# Side-chain substitutions in a minibinder for a bacterial acetyltransferase

The target was the [ribosomal protein bS18]-alanine N-acetyltransferase from an unclassified member of the Spirochaetota.

Target sequence: MIINIRKALFTDIDHILEIEQESINSWTPTQFIQELSNEFSTFLVCEYNNSIAGYIIAWKIADEIQLNSIAVKRSFRKQGIGSRLLSEICKDDSGRSFTSVFLEVRSGNSDAIRFYTDNGFTKTGLREKYYNDDDAVLMEKKL

Starting binder sequence: MITKQELERNEFKRIRFLKALARQAKEVLKSGKNAEEELKRIEKELKALMSFWEMIVKAARENA

Computed backbone of the complex, before any changes:
């Protein structure tokens, strides 16, 4: 079993979109392409036996990390790929240490909330109608 | 295509980052340690954030 985490490439976008189709969070191709060139974005993919198994997109500004998207292909779930991607974005970057990771998640997405809780996030608040069809639970992991 | 909700979500995140950058700038000015280098970094990050925000706002106008 070989897991390799690397920066996303333009040639990965079609595979990333296939993974996105498995979730209710619909990013567009244009949004993914924009993140490839976004100066404060960290956009990584996980290769599992030479297949794209997951991805993560986070913004790093000041001493804070904003997790914007994380997904693991359904066929590769429950093998620690999500936790591995999350750990990777939390590493020190260019001599810079981070203090917190923030995220927002649909209040109805109990599986995602459980995943984040298992990875050291705690609930810090709620934003009503943050999504078209739901509220957001706000979560933070202190580093 | 950027919806109003997406613009509001981006604004929420942008405001938090602007506050974090302002906090760091205040600390650099108080301490004076490595001030030139740290202020250059803060300015670079602020510029990047503002450029990204301008792009998001422009996309939202085209959808209005």
């Amino acid at each position: 079993m070989i897991i390799n985490i690397r920066k996303a490439l333009f040639t990965d976008i079609d595979h990333i979109l296939e993974i996105e189709q498995e979730s209710i969070n619909s990013w567009t191709p244009t949004q993914f392409i924009q993140e490839l060139s976004n100066e404060f974005s960290t956009f990584l993919v996980c290769e599992y036996n030479n297949s794209i198994a997951g991805y993560i997109i986070a913004w790093k500004i000041a001493d804070e990390i904003q997790l914007n998207s994380i997904a693991v292909k359904r066929s590769f779930r429950k093998q620690g790929i999500g936790s591995r991607l999350l750990s990777e974005i939390c590493k020190d970057d260019s001599g810079r240490s981070f203090t917190s990771v923030f995220l927002e998640v649909r209040s109805g997405n109990s599986d995602a909330i459980r995943f984040y809780t298992d990875n050291g996030f705690t609930k810090t608040g709620l934003r009503e109608k943050y999504y078209n069809d739901d509220d957001a639970v706000l979560m933070e992991k202190k580093l | 295509m950027i919806t109003k909700q997406e613009l509001e979500r981006n604004e929420f995140k942008r405001i938090r980052f602007l506050k974090a950058l302002a906090r760091q700038a205040k600390e650099v000015l108080k301490s004076g340690k490595n001030a030139e280098e740290e202020l250059k970094r803060i300015e670079k990050e602020l510029k990047a954030l503002m450029s990204f925000w301008e792009m998001i706002v422009k996309a939202a106008r085209e959808n209005a």

All structures were predicted, and every effect on binding described here comes from a computed score for the interface rather than from an experiment.

Step 1. The substitutions F17Q/K19R/A48Q altered both binder helices. In the first, Phe17 had packed against target Trp59, Ile61, Glu64 and Gln66, while Lys19 made no stable contact; in the second, Ala48 had rested on target Glu39 and Phe40. The variant was inferior by the score, so the starting design remained the parent sequence. Gln17 reached only Ile61, Gln48 only Phe40, and Arg19 nothing. New salt bridges formed elsewhere, but probably could not make up for the lost aromatic packing.

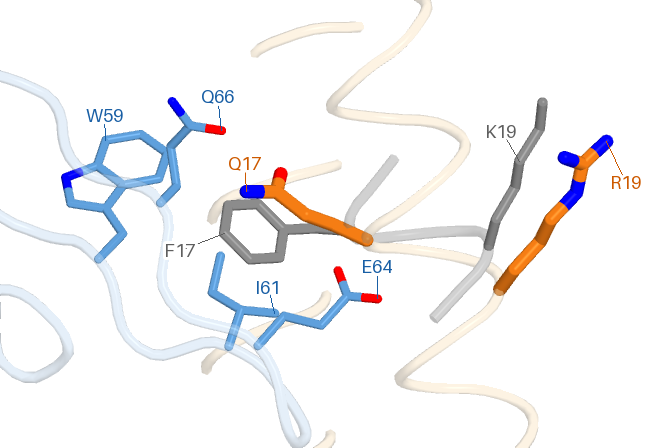
F17Q and K19R are shown with target Trp59, Ile61, Glu64 and Gln66, with old side chains in gray, new ones in orange and target residues in blue. These views use one predicted model apiece and draw its polar contacts as dashes; a bond that most other predictions lack is treated as absent in the text.

Step 2. K13R/R23F replaced two basic residues of the first helix. Lys13 had packed on target Trp59 and Gln66 and hydrogen-bonded to Asn68, and Arg23 had formed a salt bridge with target Glu64. This pair proved inferior by the score. Arg13 kept the lysine's contacts and added a salt bridge to Glu104, but binder Arg16 and Phe12 both lost touch with that glutamate, and Phe23 found no partner. Either competition between the arginines or the missing charge at position 23 could have been responsible.

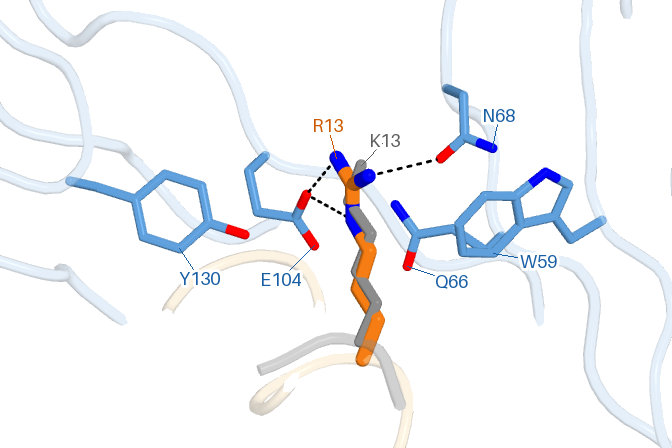
K13R is shown with target Trp59, Gln66, Asn68, Glu104 and Tyr130.

Step 3. Q5M/R16I placed hydrophobic side chains at two polar positions. Gln5 had touched target Asn132, while Arg16 had formed salt bridges with target Glu64 and Glu104, hydrogen-bonded to Gln66 and packed on Phe102. By the score the result was far inferior, and the complex could not be modelled with confidence. Loss of Arg16 was the likelier cause, since the short, uncharged isoleucine can supply none of its polar bonds.

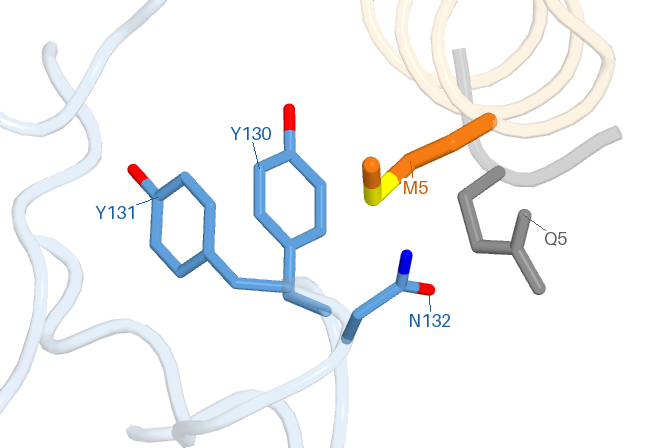
Q5M is shown with target Tyr130, Tyr131 and Asn132.

Step 4. R9Q changed a first-helix arginine that had packed on target Tyr130 and hydrogen-bonded to its backbone. The variant was superior by the score and became the parent sequence. Gln9 made the same two interactions, so neither required a positive charge. The contacts did not explain the gain.

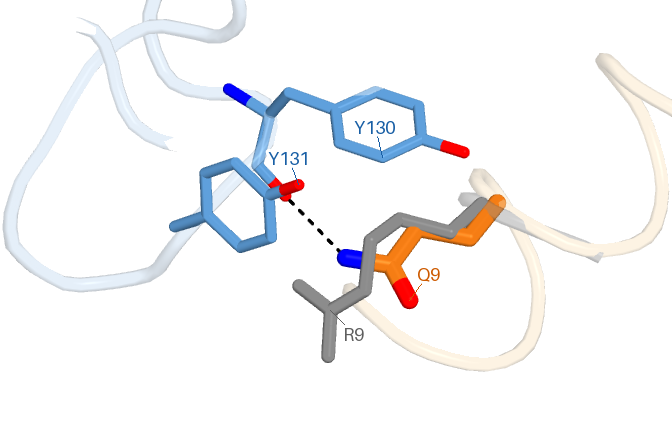
R9Q is shown with target Tyr130 and Tyr131.

Step 5. In F12Y/R23F/M55G, the first residue replaced had packed against target Glu104, Arg127, Tyr130 and Leu138. Arg23 had been paired with target Asp63 and Glu64, and Met55, in the second helix, had touched target Gln34. The combination was inferior by the score. Tyr12 no longer reached Leu138, Phe23 and Gly55 made no lasting contacts, and binder Gln9 lost its hydrogen bond. These losses may have added together, although their shares could not be separated.

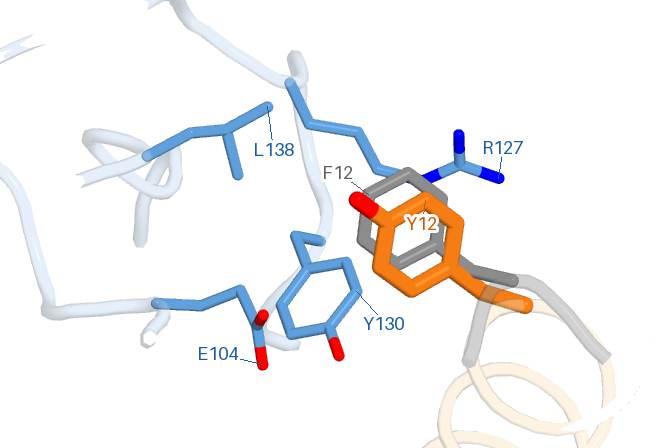
F12Y is shown with target Glu104, Arg127, Tyr130 and Leu138.

Step 6. Q5N/F12Q/A48G shortened Gln5, which now lay on target Tyr131 and Asn132 and bonded to the latter's backbone. It also removed the Phe12 ring from its site by target Leu138 and the Ala48 methyl group from target Glu39 and Phe40. The design was far inferior by the score and yielded no reliable binding arrangement. Glutamine was probably a poor replacement for the broad nonpolar face of Phe12, and glycine may also have loosened the second helix.

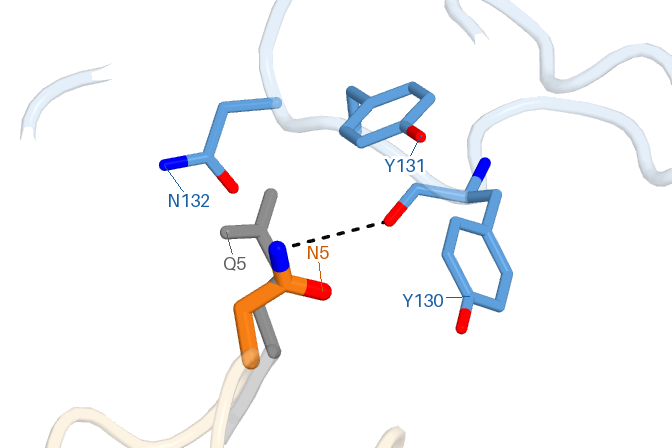
Q5N is shown with target Tyr130, Tyr131 and Asn132.

Step 7. Q5N/Q9R/A48Q altered Gln5 and Gln9, both on the target's Tyr130–Asn132 loop, and Ala48, beside target Glu39 and Phe40. The score was essentially unchanged, and the parent sequence was retained. Asn5 and Arg9 each hydrogen-bonded to the Tyr130 backbone, while Gln48 kept the alanine's packing and added a hydrogen bond to Glu39. Those bonds may have offset the reversal of step 4. The tolerance of Asn5 here also pointed to the other two substitutions as the trouble in step 6.

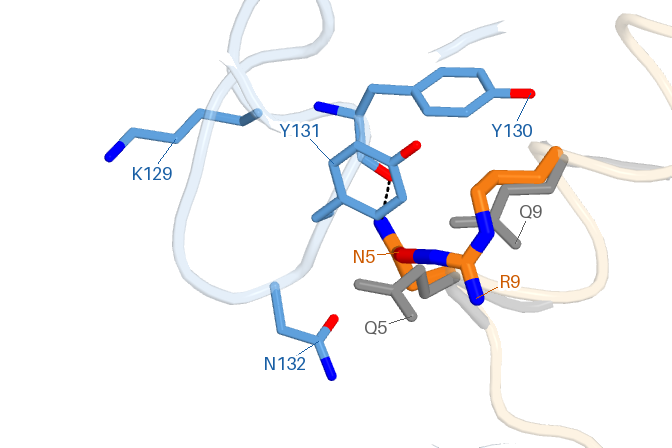
Q5N and Q9R are shown with target Lys129, Tyr130, Tyr131 and Asn132.

Step 8. F17Q was made alone, removing the ring that lay across target Trp59, Ile61, Glu64 and Gln66. This variant was far inferior by the score. Gln17 touched only Ile61, and binder Gln5, Lys13 and Ala48 each lost a contact as well. The single substitution established the importance of Phe17, whose flat ring probably seated the binder on the target's strands in a way that a flexible amide could not.

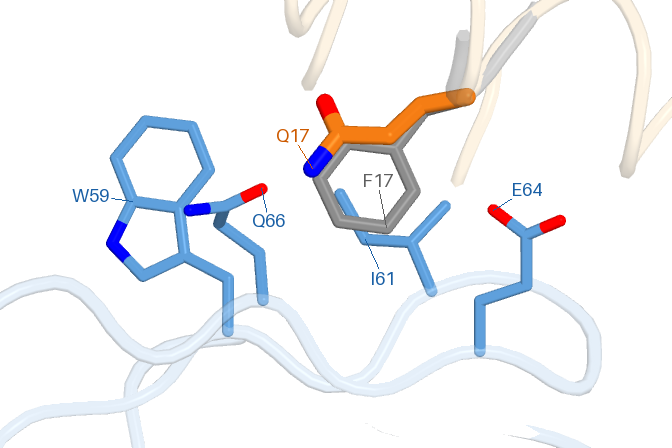
F17Q is shown with target Trp59, Ile61, Glu64 and Gln66.

Step 9. A59E introduced an acid late in the second helix, where Ala59 had made no regular contact with the target. The variant was comparable by the score and was not adopted. Glu59 hydrogen-bonded to target Gln34, but an exposed bond at the rim of an interface competes with water and may contribute little.

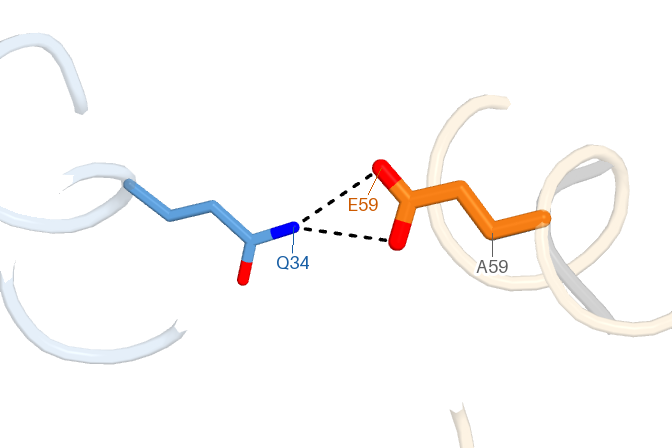
A59E is shown with target Gln34.

Step 10. Q9K/L21Y/R41P replaced Gln9, bonded to the target Tyr130 backbone; Leu21, packed on target Ile61 and Ala62; and Arg41, which only grazed target Ala62 and Arg96. The score placed the variant far below the parent sequence. Lys9 bonded to the backbone of target Lys129 instead, Tyr21 kept the leucine's partners, and Pro41 had none. Binder Gln5 also came away from target Asn132. Proline lacks the amide hydrogen needed within a helix, so distortion of the second helix was a plausible cause.

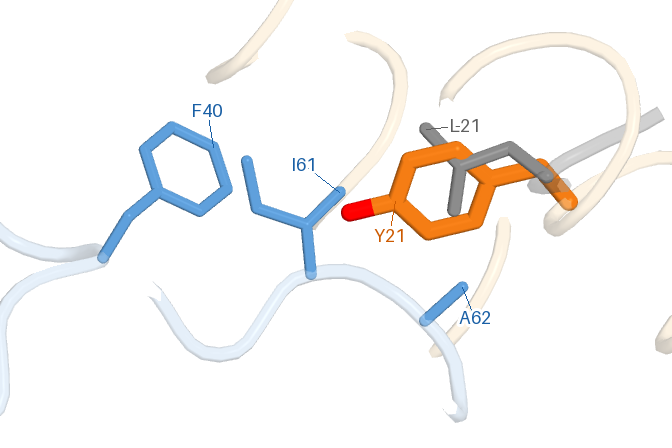
L21Y is shown with target Phe40, Ile61 and Ala62.

Step 11. A20M/I56D enlarged Ala20, which had sat against target Glu64, and put a charge in place of Ile56, a second-helix residue with no steady partner on the target. The outcome was far inferior by the score, with no dependable model of the complex. Methionine may have been too large for the space, or aspartate may have destabilized the binder's own helix.

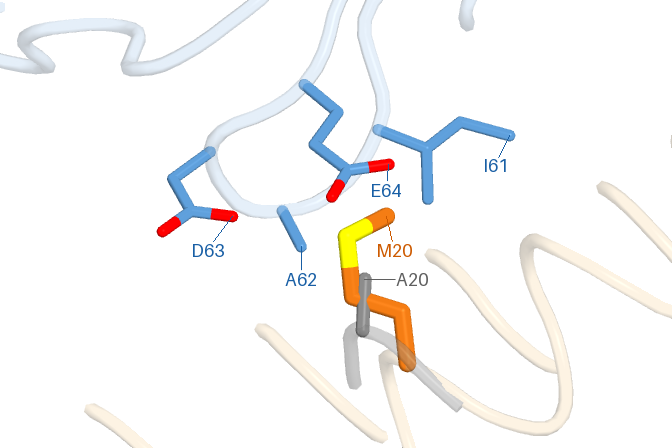
A20M is shown with target Ile61, Ala62, Asp63 and Glu64.

Step 12. N34G/A35L/W53L changed Asn34 in the binder's connecting loop and Ala35 and Trp53 in its second helix, none of which had consistently touched the target. The variant was far inferior by the score, and its placement on the target was uncertain. Contacts offered no explanation, although altering the turn and the side-chain volumes could have disturbed how the two helices fitted together.

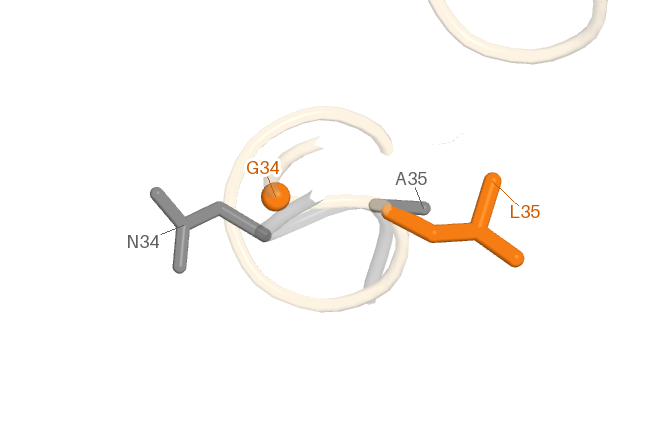
N34G and A35L are shown, with no target residue near enough to be drawn.

Step 13. N10Y/K19R altered two first-helix residues: Asn10 had only brushed target Trp59, and Lys19 had lain clear of the target. The pair was superior by the score, and both substitutions entered the parent sequence. Tyr10 packed on Trp59, while Arg19 remained without a partner. Added aromatic packing on the tryptophan was the likely benefit, though N10Y was not tested alone.

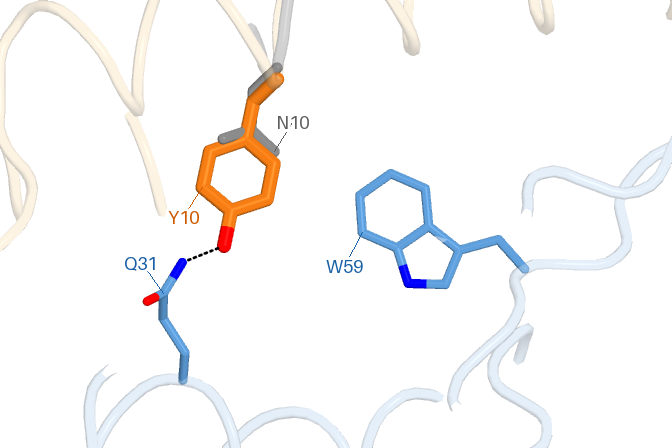
N10Y is shown with target Gln31 and Trp59.

Step 14. M1Q/Q5Y/A60F changed one interface residue, Gln5, which had packed along target Tyr130 to Asn132 and bonded to the backbones of Lys129 and Tyr130. Met1 and Ala60, near the binder's ends, had made no stable contacts. By the score this design was superior, and it became the parent sequence. Tyr5 packed on Tyr131 and Asn132 without the hydrogen bonds, and neither Gln1 nor Phe60 engaged the target. The source of the gain was not evident from these contacts.

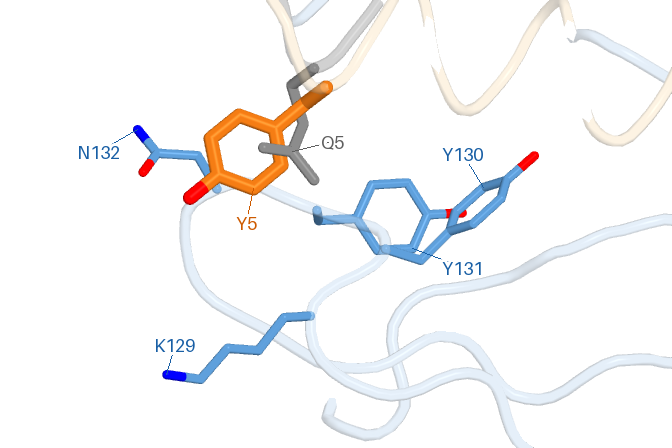
Q5Y is shown with target Lys129, Tyr130, Tyr131 and Asn132.

Step 15. Y5Q/L46H removed the tyrosine from target Tyr131 and Asn132 and replaced Leu46, a second-helix residue outside the interface. The score barely moved, and the parent sequence stood. Gln5 kept the packing and bonded to the backbones of target Lys129, Tyr131 and Asn132, while His46 made no contact. Hydrogen bonding apparently served about as well as a ring on this loop.

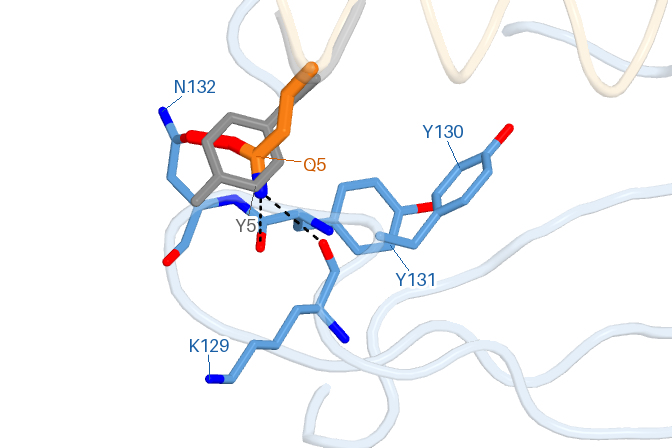
Y5Q is shown with target Lys129, Tyr130, Tyr131 and Asn132.

Step 16. Y5Q alone replaced the same ring on target Tyr131 and Asn132. The variant was equivalent by the score and was not carried forward. Gln5 packed along Tyr130 to Asn132 and bonded to the Tyr130 backbone. Since the tyrosine was dispensable, the gain in step 14 may have come indirectly from M1Q or A60F.

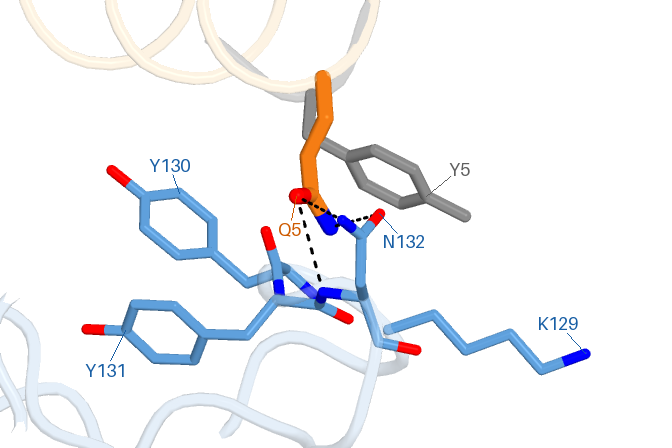
Y5Q is shown with target Lys129, Tyr130, Tyr131 and Asn132.

Step 17. Y5L/E6G/A20G altered the first helix at Tyr5, on target Tyr131 and Asn132; at Glu6, which just reached target Gln31; and at Ala20, against target Glu64. The result was far inferior by the score. Leu5 still packed on the loop, but Gly6 had no contact, Gly20 scarcely met the target, and binder Lys13 lost a salt bridge to target Glu104. Two flexible glycines probably weakened the helix bearing most of the interface.

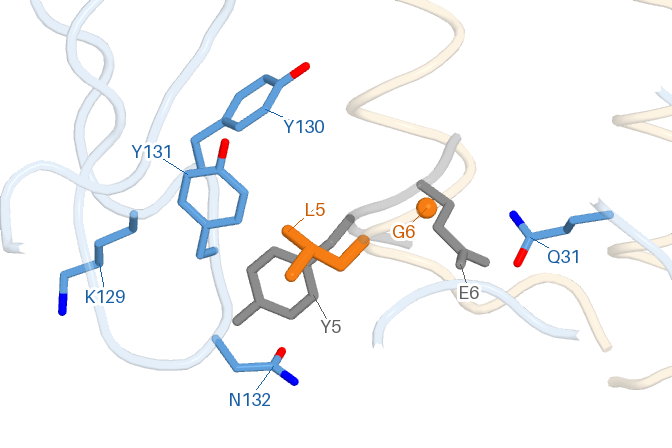
Y5L and E6G are shown with target Gln31, Lys129, Tyr130, Tyr131 and Asn132.

Step 18. Q9L/F12A/R16Y replaced three residues along one face of the first helix. Gln9 had bonded to target Tyr130, Phe12 had packed among target Glu104, Arg127, Tyr130 and Leu138, and Arg16 had engaged target Glu64, Gln66 and Phe102. The score showed a far inferior design. Leu9 packed without a hydrogen bond, Ala12 lost all four partners, and Tyr16 kept only Glu64, with a hydrogen bond replacing the salt bridge. New contacts between the binder's N-terminus and target Thr30 apparently could not compensate for these central losses.

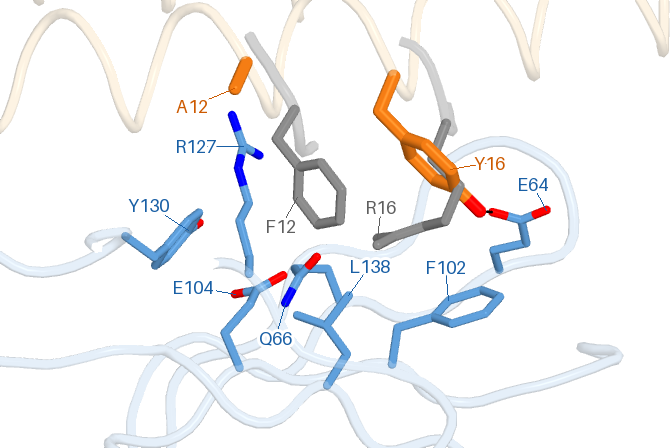
R16Y and F12A are shown with target Glu64, Gln66, Phe102, Glu104, Arg127, Tyr130 and Leu138.

Step 19. Q24E added a negative charge to a first-helix residue that had packed on target Ala62. The two designs were about level by the score, and the parent sequence was kept. Glu24 made the same contact, which probably depended on the shape these side chains share rather than on charge.

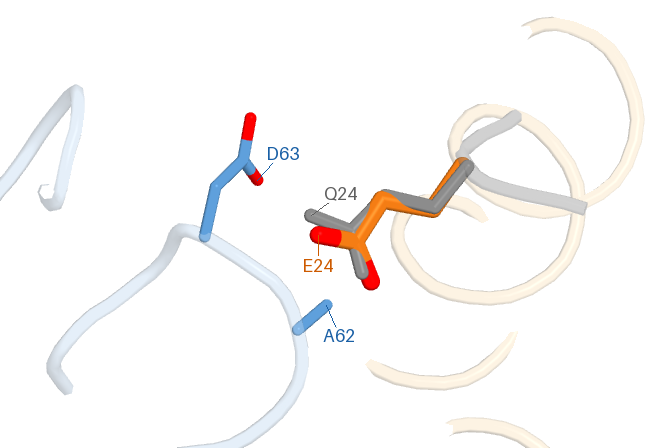
Q24E is shown with target Ala62 and Asp63.

The best design was that of step 14, which carried M1Q/Q5Y/R9Q/N10Y/K19R/A60F. It was far superior to the starting design by the score, and its interface was predicted with confidence.

Final binder sequence: QITKYELEQYEFKRIRFLRALARQAKEVLKSGKNAEEELKRIEKELKALMSFWEMIVKAFRENA

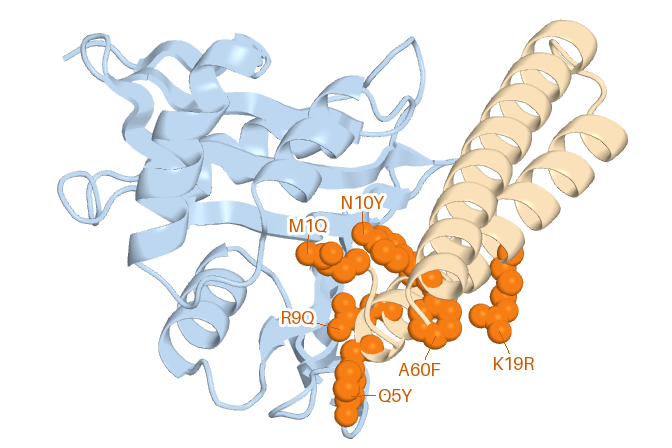
The whole final complex is shown with the target in pale blue, the binder in pale orange and the side chains that differ from the start as orange spheres.

The predictions favored a binder whose first helix laid aromatic and basic side chains across the target's strands. The clearest requirement was Phe17, on target Trp59 and Ile61. Phe12 against target Leu138, and probably Tyr10 against Trp59, supplied further ring packing. Binder Lys13, Arg16 and Arg23 met the target's acidic Glu104, Glu64 and Asp63, respectively. Every variant that replaced Phe12 or one of these basic residues was inferior, though always alongside other substitutions.

At the target's Tyr130 loop, the predictions preferred a neutral hydrogen-bonding glutamine to arginine at binder position 9, and accepted glutamine or tyrosine at position 5. Positions 24 and 59 tolerated glutamate without benefit. In the second helix, Glu45 paired with target Arg96 and Phe52 packed on target Phe40 and Trp59, but neither was varied. The predictions disfavored a polar residue at position 17 and, less certainly, replacing the small Ala20, putting glycine or proline in the helices, or disturbing residues that may support the binder's fold.